Researcher: The target is a metal ABC transporter ATPase from Gammaproteobacteria, or possibly one domain of it: MKPWQLSVAVLFGRVLRVEVLTLRCCGYKVQVISRAGRVRTLEYAPGRQLWPGLAMLKARLRGCGIRQMLLLQPESHDEIIGRPVLLEPDPGLRITLR

The starting binder is a nanobody: EVQLVESGGGLVQPGGSLRLSCAASGFTLSDDIAIHWVRRAPGKGEELVARIDLEYGETYYADSVKGRFTISADISKNTAYLQMNSLRVEDTAVYYCARADYRETGYLDYYVTTHWGQGTLVTVSS

Backbone model:
Amino acid sequence: MKPWQLSVAVLFGRVLRVEVLTLRCCGYKVQVISRAGRVRTLEYAPGRQLWPGLAMLKARLRGCGIRQMLLLQPESHDEIIGRPVLLEPDPGLRITLR
Amino acid sequence: EVQLVESGGGLVQPGGSLRLSCAASGFTLSDDIAIHWVRRAPGKGEELVARIDLEYGETYYADSVKGRFTISADISKNTAYLQMNSLRVEDTAVYYCARADYRETGYLDYYVTTHWGQGTLVTVSS
């Protein structure tokens, strides 16, 4: 999904949460979870979904009307075998987008 | 009753300017509110044009209007404005003023639209 699409979705209250996934290869993946349960990846640029920096990511999310996000490290969770799938998000690190 | 009344729309030539006004009634502009300008072009969906977050006057602009449009608010007049300069034919749309309220859900803190104006038509044509 493109940033302007996220801005519209936030404006109409269609977004449940935004999760920022830290990847070991020095980048970030932004997942947008809708209230209908659909998960979409936010593009950094056309055809590019890996964000190179947290500062630019925060600025773009703030511009979309978002003031808090969850920062997650999925590699630390990928190896947990038998962990139940939670309906609630992993608590992660809450980051204010001031 | 909460109301937003837009004015200042009209016909303008390419390269011209317009100033849209959004008079608020039934509430006062305050730190927990943002004002948005949203436009709907013929046959197209909604586009968020500009936002002003009233806490510190922080502004946001769509890439399509950045450097040409300026959003502002006058708290003493309970009115928000959109100054539109260097207008292009693709700026032709109905422009809506909207009030957005701050929400905290435990998962997301964001501004969500709670009230809309009736809209004002801007036509950019030679």

Where does it sit?

Modeller: On a site that combines the target's hydrophobic Val10, Leu11 and Phe12 with accessible backbone around Gly65 and a basic surface including Arg17, Arg62 and Arg67. Numbering is sequential along each chain, without an antibody scheme. All structures and binding effects here are computed, and none is measured.

Researcher: Is p.Arg51Val with p.Asp109Gln bad news for binding?

Modeller: Yes, predicted binding suffers. In the starting binder, CDR2 Arg51 hydrogen-bonds to the backbone of target Gly63, while CDR3 Asp109 pairs backbones with target Arg67 and rests against Arg67 and Gln68. The mutant cannot be placed reliably, so the start remains the incumbent, the best design so far.

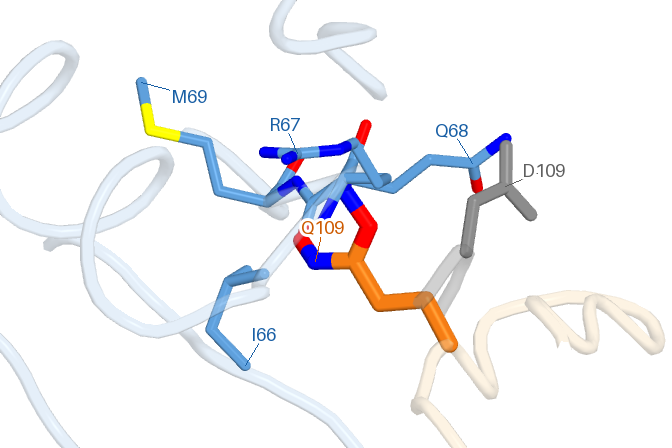
Close-up of p.Asp109Gln, with the old side chain gray, the new one orange and target residues Ile66 to Met69 blue. Here and below, any dashes link polar atoms that lie close in one sampled model; some don't hold up in repeat predictions, and the text doesn't count them.

Researcher: Is the p.Asp53Arg, p.Thr113Glu mutant predicted to bind more strongly?

Modeller: No, more weakly. CDR2 Asp53 forms a salt bridge with target Arg67, and CDR3 Thr113 hydrogen-bonds to the backbone of target Leu11. The new pose is uncertain, but arginine facing arginine and an acid beside leucine both seem poor matches.

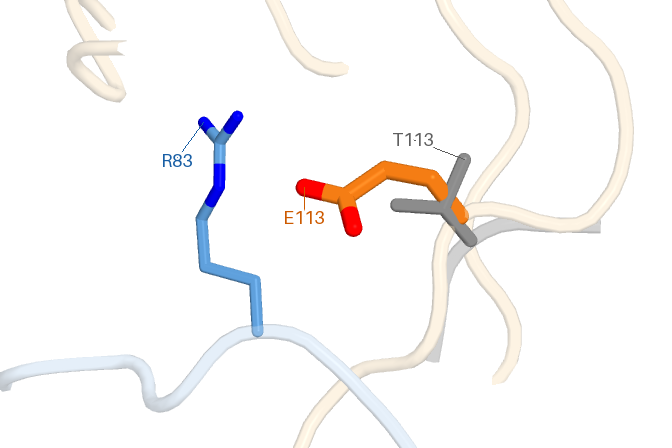
Close-up of p.Thr113Glu with target Arg83, the old binder laid onto the new pose.

Researcher: Relative to the incumbent, would p.Glu58Tyr with p.Asp109Val raise or lower binding?

Modeller: Lower it, the prediction says. CDR2 Glu58 forms salt bridges with target Arg62 and Arg67, which neutral tyrosine cannot do. Valine removes another acid near Arg67, but without a dependable pose the blame cannot be divided.

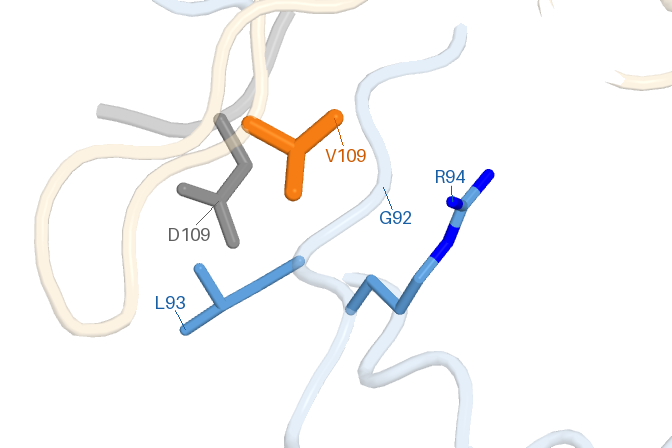
Close-up of p.Asp109Val with target Gly92, Leu93 and Arg94, the old binder laid onto the new pose.

Researcher: What would you expect p.Asp53Glu with p.Tyr102Glu to do to binding?

Modeller: I would expect them to weaken it. Binder Asp53 and CDR3 Tyr102 both meet target Arg67, through charge and packing respectively. The mutant's contacts are unresolved, but adding negative charge there is apparently not enough.

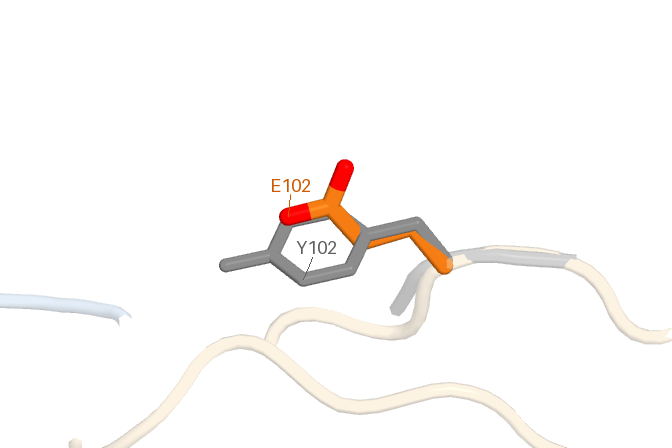
Close-up of p.Tyr102Glu, the old binder laid onto the new pose, with no target residue near enough to draw.

Researcher: Does p.Asp53Pro with p.Tyr102Phe strengthen or weaken the complex?

Modeller: It weakens the modelled complex, leaving its arrangement unclear. Phenylalanine retains a ring that could lie against target Arg67. Proline is the likelier culprit, since it cannot make the salt bridge and may distort CDR2.

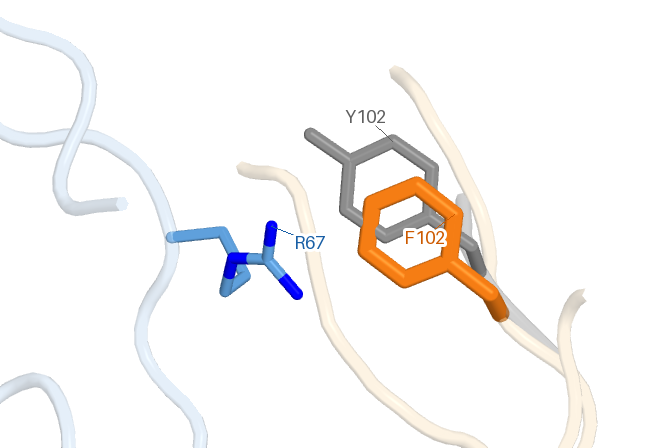
Close-up of p.Tyr102Phe with target Arg67.

Researcher: How do p.Tyr107Arg and p.Thr113Met affect recognition of the target?

Modeller: Predicted recognition suffers. CDR3 Tyr107 lies against target Arg17, which might repel an arginine, and methionine lacks the hydroxyl that Thr113 offers target Leu11. No trustworthy pose confirms either explanation.

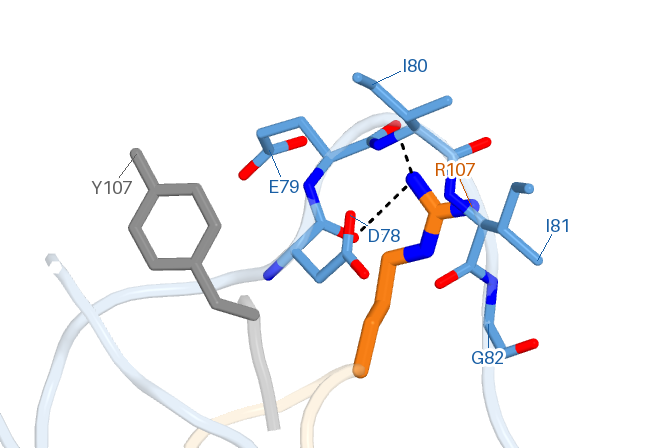
Close-up of p.Tyr107Arg with target Asp78 to Gly82, the old binder laid onto the new pose.

Researcher: Is p.Thr105Leu with p.Asp109Gln bad news?

Modeller: Yes, computed binding drops. CDR3 Thr105 only grazes target Leu16 and Arg35, whereas Asp109 sits against target Arg67 and Gln68. Glutamine again appears in a losing mutant with no settled pose, though never on its own.

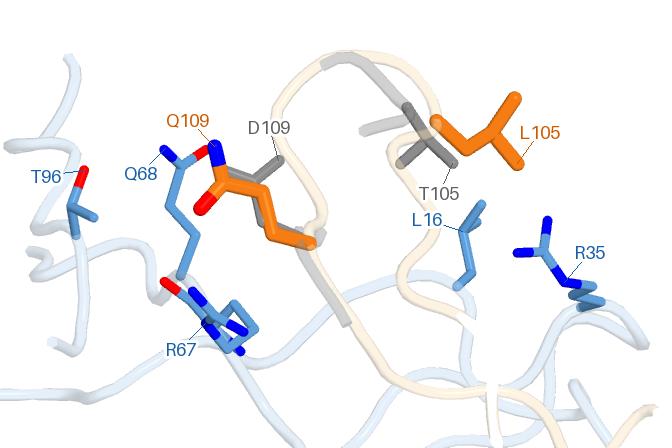
Close-up of p.Asp109Gln and p.Thr105Leu with target Leu16, Arg35, Arg67 and Gln68.

Researcher: Is the p.Thr105Met, p.Tyr107Glu mutant predicted to bind more strongly?

Modeller: No, it appears weaker, and its placement is doubtful. Binder Thr105 makes little contact, so I suspect the loss of the Tyr107 ring against target Arg17, even though glutamate offers a complementary charge.

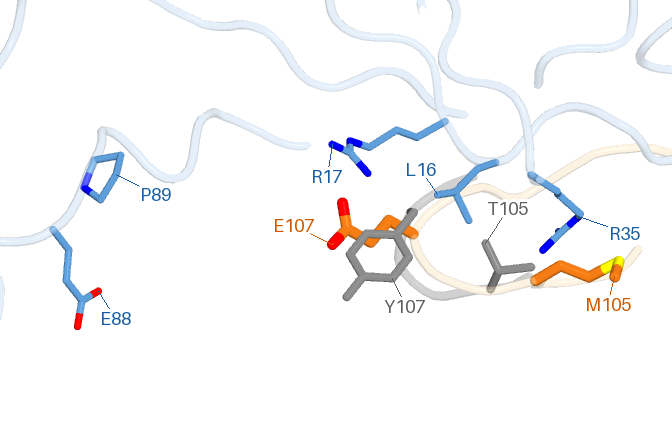
Close-up of p.Tyr107Glu and p.Thr105Met with target Leu16, Arg17 and Arg35.

Researcher: Would p.Tyr102Leu with p.Gly106Asp raise or lower binding?

Modeller: Neither; predicted binding is about the same. Leucine takes over the tyrosine's packing against target Arg67. CDR3 position 106 hydrogen-bonds to target Arg94 through its backbone, and aspartate preserves that. The start stays the incumbent.

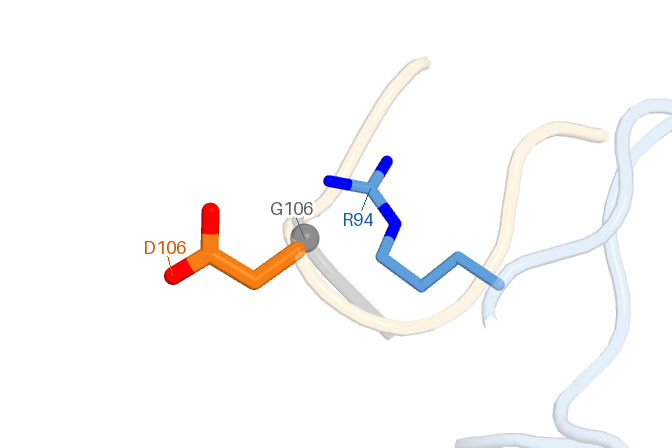
Close-up of p.Gly106Asp with target Arg94.

Researcher: What do you expect from p.Glu58Arg with p.Asp109Leu?

Modeller: Weaker predicted binding. Binder position 58 turns positive where it faced target Arg62 and Arg67, plausibly exchanging attraction for repulsion. The pose is too uncertain to show whether Leu109 keeps the backbone pairing with Arg67.

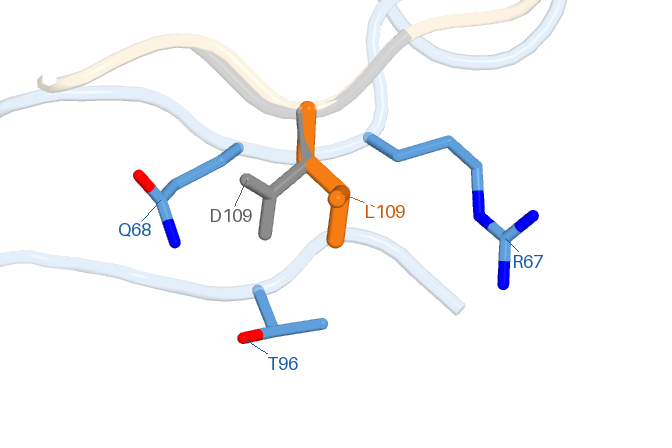
Close-up of p.Asp109Leu with target Arg67, Gln68 and Thr96.

Researcher: Does p.Tyr102His with p.Leu108Gly strengthen or weaken the complex?

Modeller: It is predicted to weaken it. CDR3 Leu108 nestles among target Val15, Leu16, Arg17 and Ile66. Glycine probably empties that space and loosens the loop, while histidine changes the ring facing target Arg67. No clear pose emerges.

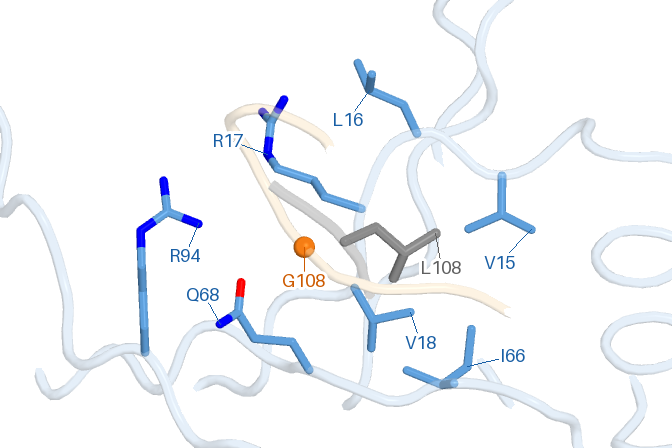
Close-up of p.Leu108Gly with target Val15 to Val18 and Ile66.

Researcher: What happens to recognition with p.Gly106Glu and p.Thr113Ala?

Modeller: Predicted recognition improves. Glu106 keeps the backbone hydrogen bond to target Arg94. Ala113 gives up threonine's side-chain hydrogen bond to target Leu11, but retains the backbone pairing and now packs against that leucine. A small nonpolar group may suit this hydrophobic patch, though either replacement could be responsible. Both enter the incumbent.

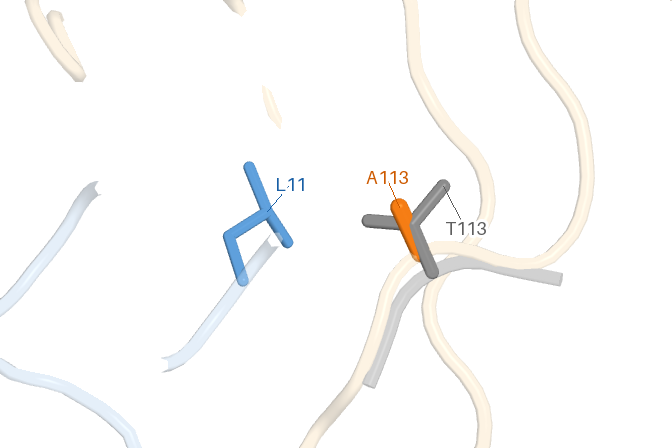
Close-up of p.Thr113Ala with target Leu11.

Researcher: On that background, is p.Asp53Arg with p.Glu58Gln bad news?

Modeller: Yes, modelled binding suffers. Position 53 loses its salt bridge to target Arg67 and puts positive charge near both Arg62 and Arg67. Position 58 loses its bridge to target Arg62, merely brushing it and Arg98. Binder Tyr60 also loses a hydrogen bond to Arg62, while Asp109 gains one to target Gln68. Charge mismatch seems to dominate, and the incumbent stands.

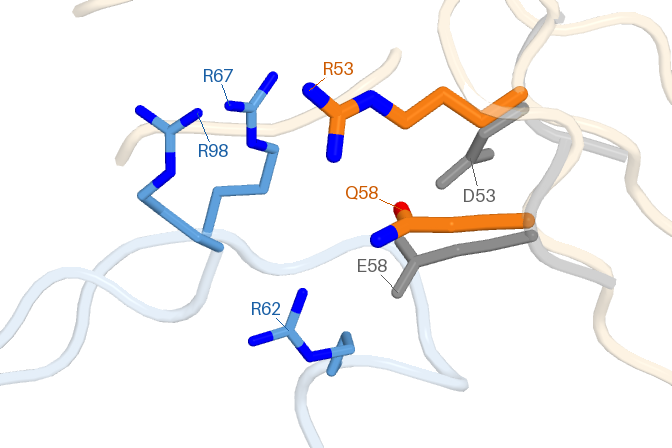
Close-up of p.Asp53Arg and p.Glu58Gln with target Arg62, Arg67 and Arg98.

Researcher: Is the p.Glu58Arg, p.Tyr110Asn mutant predicted to bind more strongly?

Modeller: No, far more weakly, with no reliable pose. Arginine cannot replace the Glu58 salt bridge to target Arg62. CDR3 Tyr110 rests on target Val10 and hydrogen-bonds to Arg35, and asparagine is probably too short to do both.

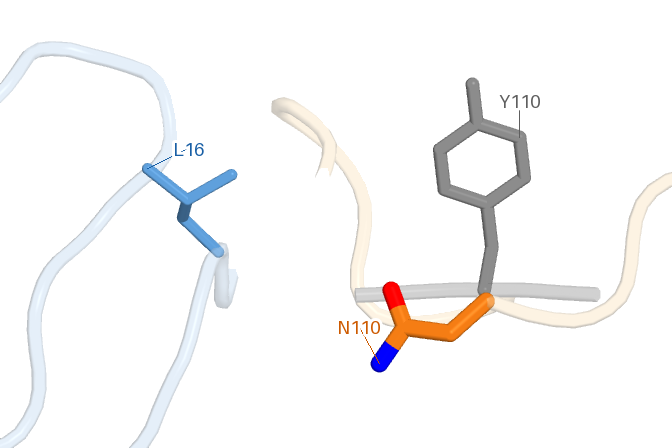
Close-up of p.Tyr110Asn with target Leu16, the old binder laid onto the new pose.

Researcher: Would p.Tyr107Trp with p.Leu108Ala raise or lower binding against the incumbent?

Modeller: Lower it sharply, in the prediction. Tyr107 leans on target Arg17 and makes a backbone hydrogen bond to Gln68, while Leu108 fills the space by target Val15 and Ile66. The new geometry is undetermined, but tryptophan may crowd the loop, and alanine, like glycine earlier, may leave a gap.

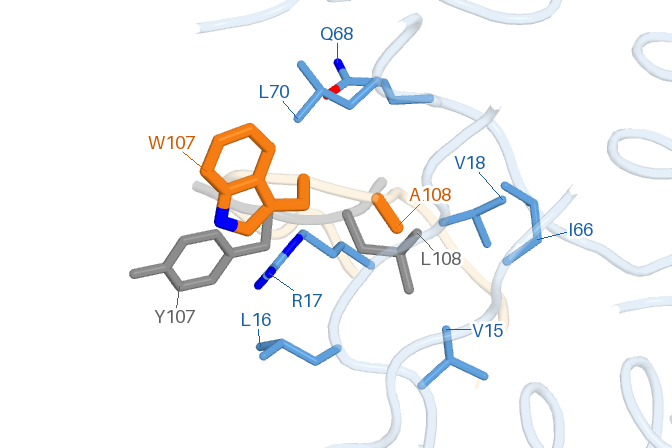
Close-up of p.Tyr107Trp and p.Leu108Ala with target Val15 to Val18, Ile66, Gln68 and Leu70.

Researcher: What should p.Asp53Glu with p.Val112Arg do to binding, if anything?

Modeller: They are expected to strengthen it. The longer acid at 53 switches its salt bridge from target Arg67 to Arg62. In CDR3, Val112 only skims target Val10 to Gly13, whereas Arg112 settles against Gly13, as binder Tyr110 now does too. Binder Arg51 is no longer close to the like charge of target Arg67, although Leu108 loses contact with target Leu16 and Arg17.

Longer reach may help at either position. Glu53 also appeared in the losing mutant with p.Tyr102Glu, so it does not guarantee a gain. Both replacements are carried forward.

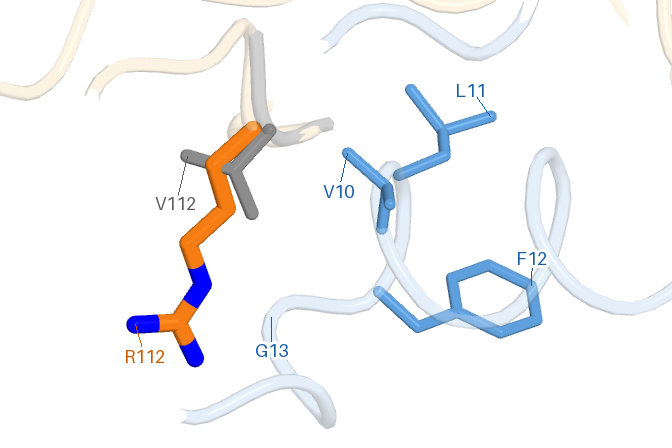
Close-up of p.Val112Arg with target Val10 to Gly13.

Researcher: Does p.Tyr56Asp with p.Tyr111Trp strengthen or weaken the complex?

Modeller: It strengthens the computed complex. CDR3 Trp111 keeps the backbone pairing with target Gly65 and lies against that residue, giving up tyrosine's hydrogen bond and packing with target Arg67. Framework Trp116 loses contact with target Leu11. A broad ring may fit well over glycine, which has no side chain in the way. CDR2 position 56 has no persistent contact before or after, so contacts cannot explain any contribution from it. Both replacements join the incumbent.

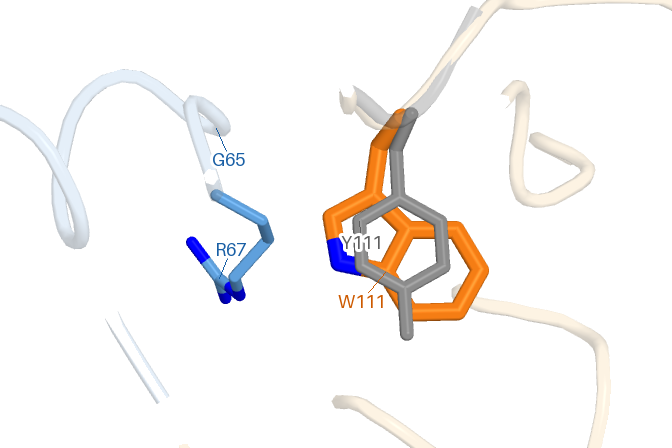
Close-up of p.Tyr111Trp with target Gly65 and Arg67.

Researcher: How do p.Tyr102Leu and p.Asp109Ile affect recognition?

Modeller: Modelled recognition improves, and both are kept. Leu102 still packs against target Arg67. Ile109 retains aspartate's contacts and extends the backbone pairing to target Gln68, while binder Leu108 shifts from target Ile66 to Arg17 and Met69. Leu102 was part of a neutral mutant earlier, which hints that isoleucine matters more. Yet valine and leucine at 109 both lost when Glu58 was also replaced, so no general preference for hydrophobic residues is established.

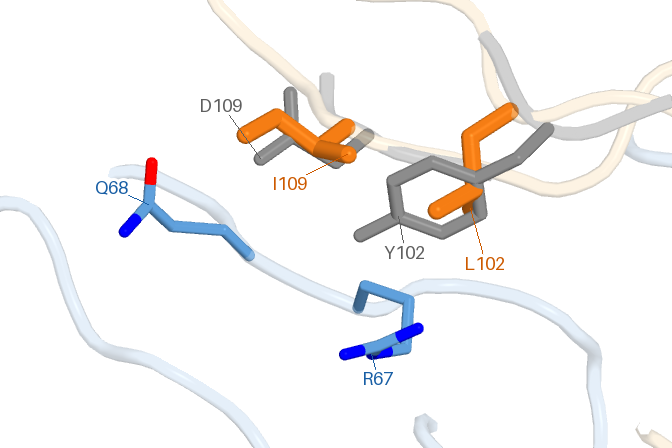
Close-up of p.Asp109Ile and p.Tyr102Leu with target Arg67 and Gln68.

Researcher: Which design ranks highest overall?

Modeller: This incumbent, predicted to bind far better than the start. It carries p.Asp53Glu, p.Tyr56Asp, p.Tyr102Leu, p.Gly106Glu, p.Asp109Ile, p.Tyr111Trp, p.Val112Arg and p.Thr113Ala.

Its sequence is: EVQLVESGGGLVQPGGSLRLSCAASGFTLSDDIAIHWVRRAPGKGEELVARIELEDGETYYADSVKGRFTISADISKNTAYLQMNSLRVEDTAVYYCARADLRETEYLIYWRATHWGQGTLVTVSS

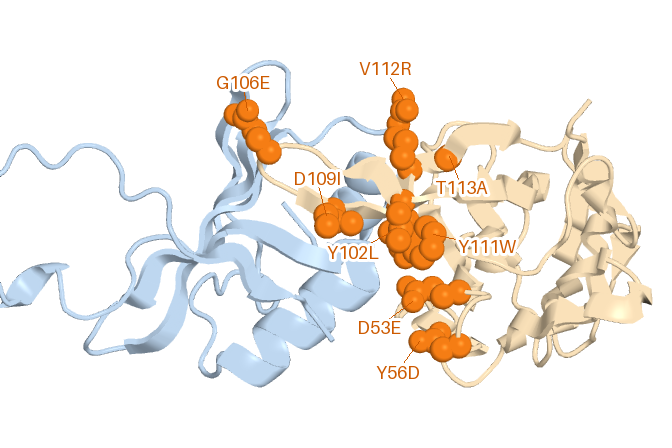
The whole final complex, with the target pale blue, the binder pale orange and side chains that differ from the start as orange spheres.

Researcher: What does this target want from a binder?

Modeller: The predictions favor a CDR3 that pairs backbones with the target: Ile109 with Arg67 and Gln68, a broad Trp111 with Gly65, and a small Ala113 with Leu11. Around these, they favor binder tyrosines at 107 and 110, a full-sized leucine at 108, leucine or tyrosine at 102, and a long arginine at 112. Position 106 bonds through its backbone and tolerates an acid.

In CDR2, they favor acids at 53 and 58 facing target Arg62, with Arg51 bonding to the nearby target backbone. Binder His36, Glu46, Leu48 and Trp116 cover target Leu11 and Phe12, though no alternatives are compared there.

Because the replacements come in pairs, each preference is an inference. The predictions argue most consistently against removing or reversing the negative charge at 53 and 58, putting a charge at 107, and shrinking Leu108.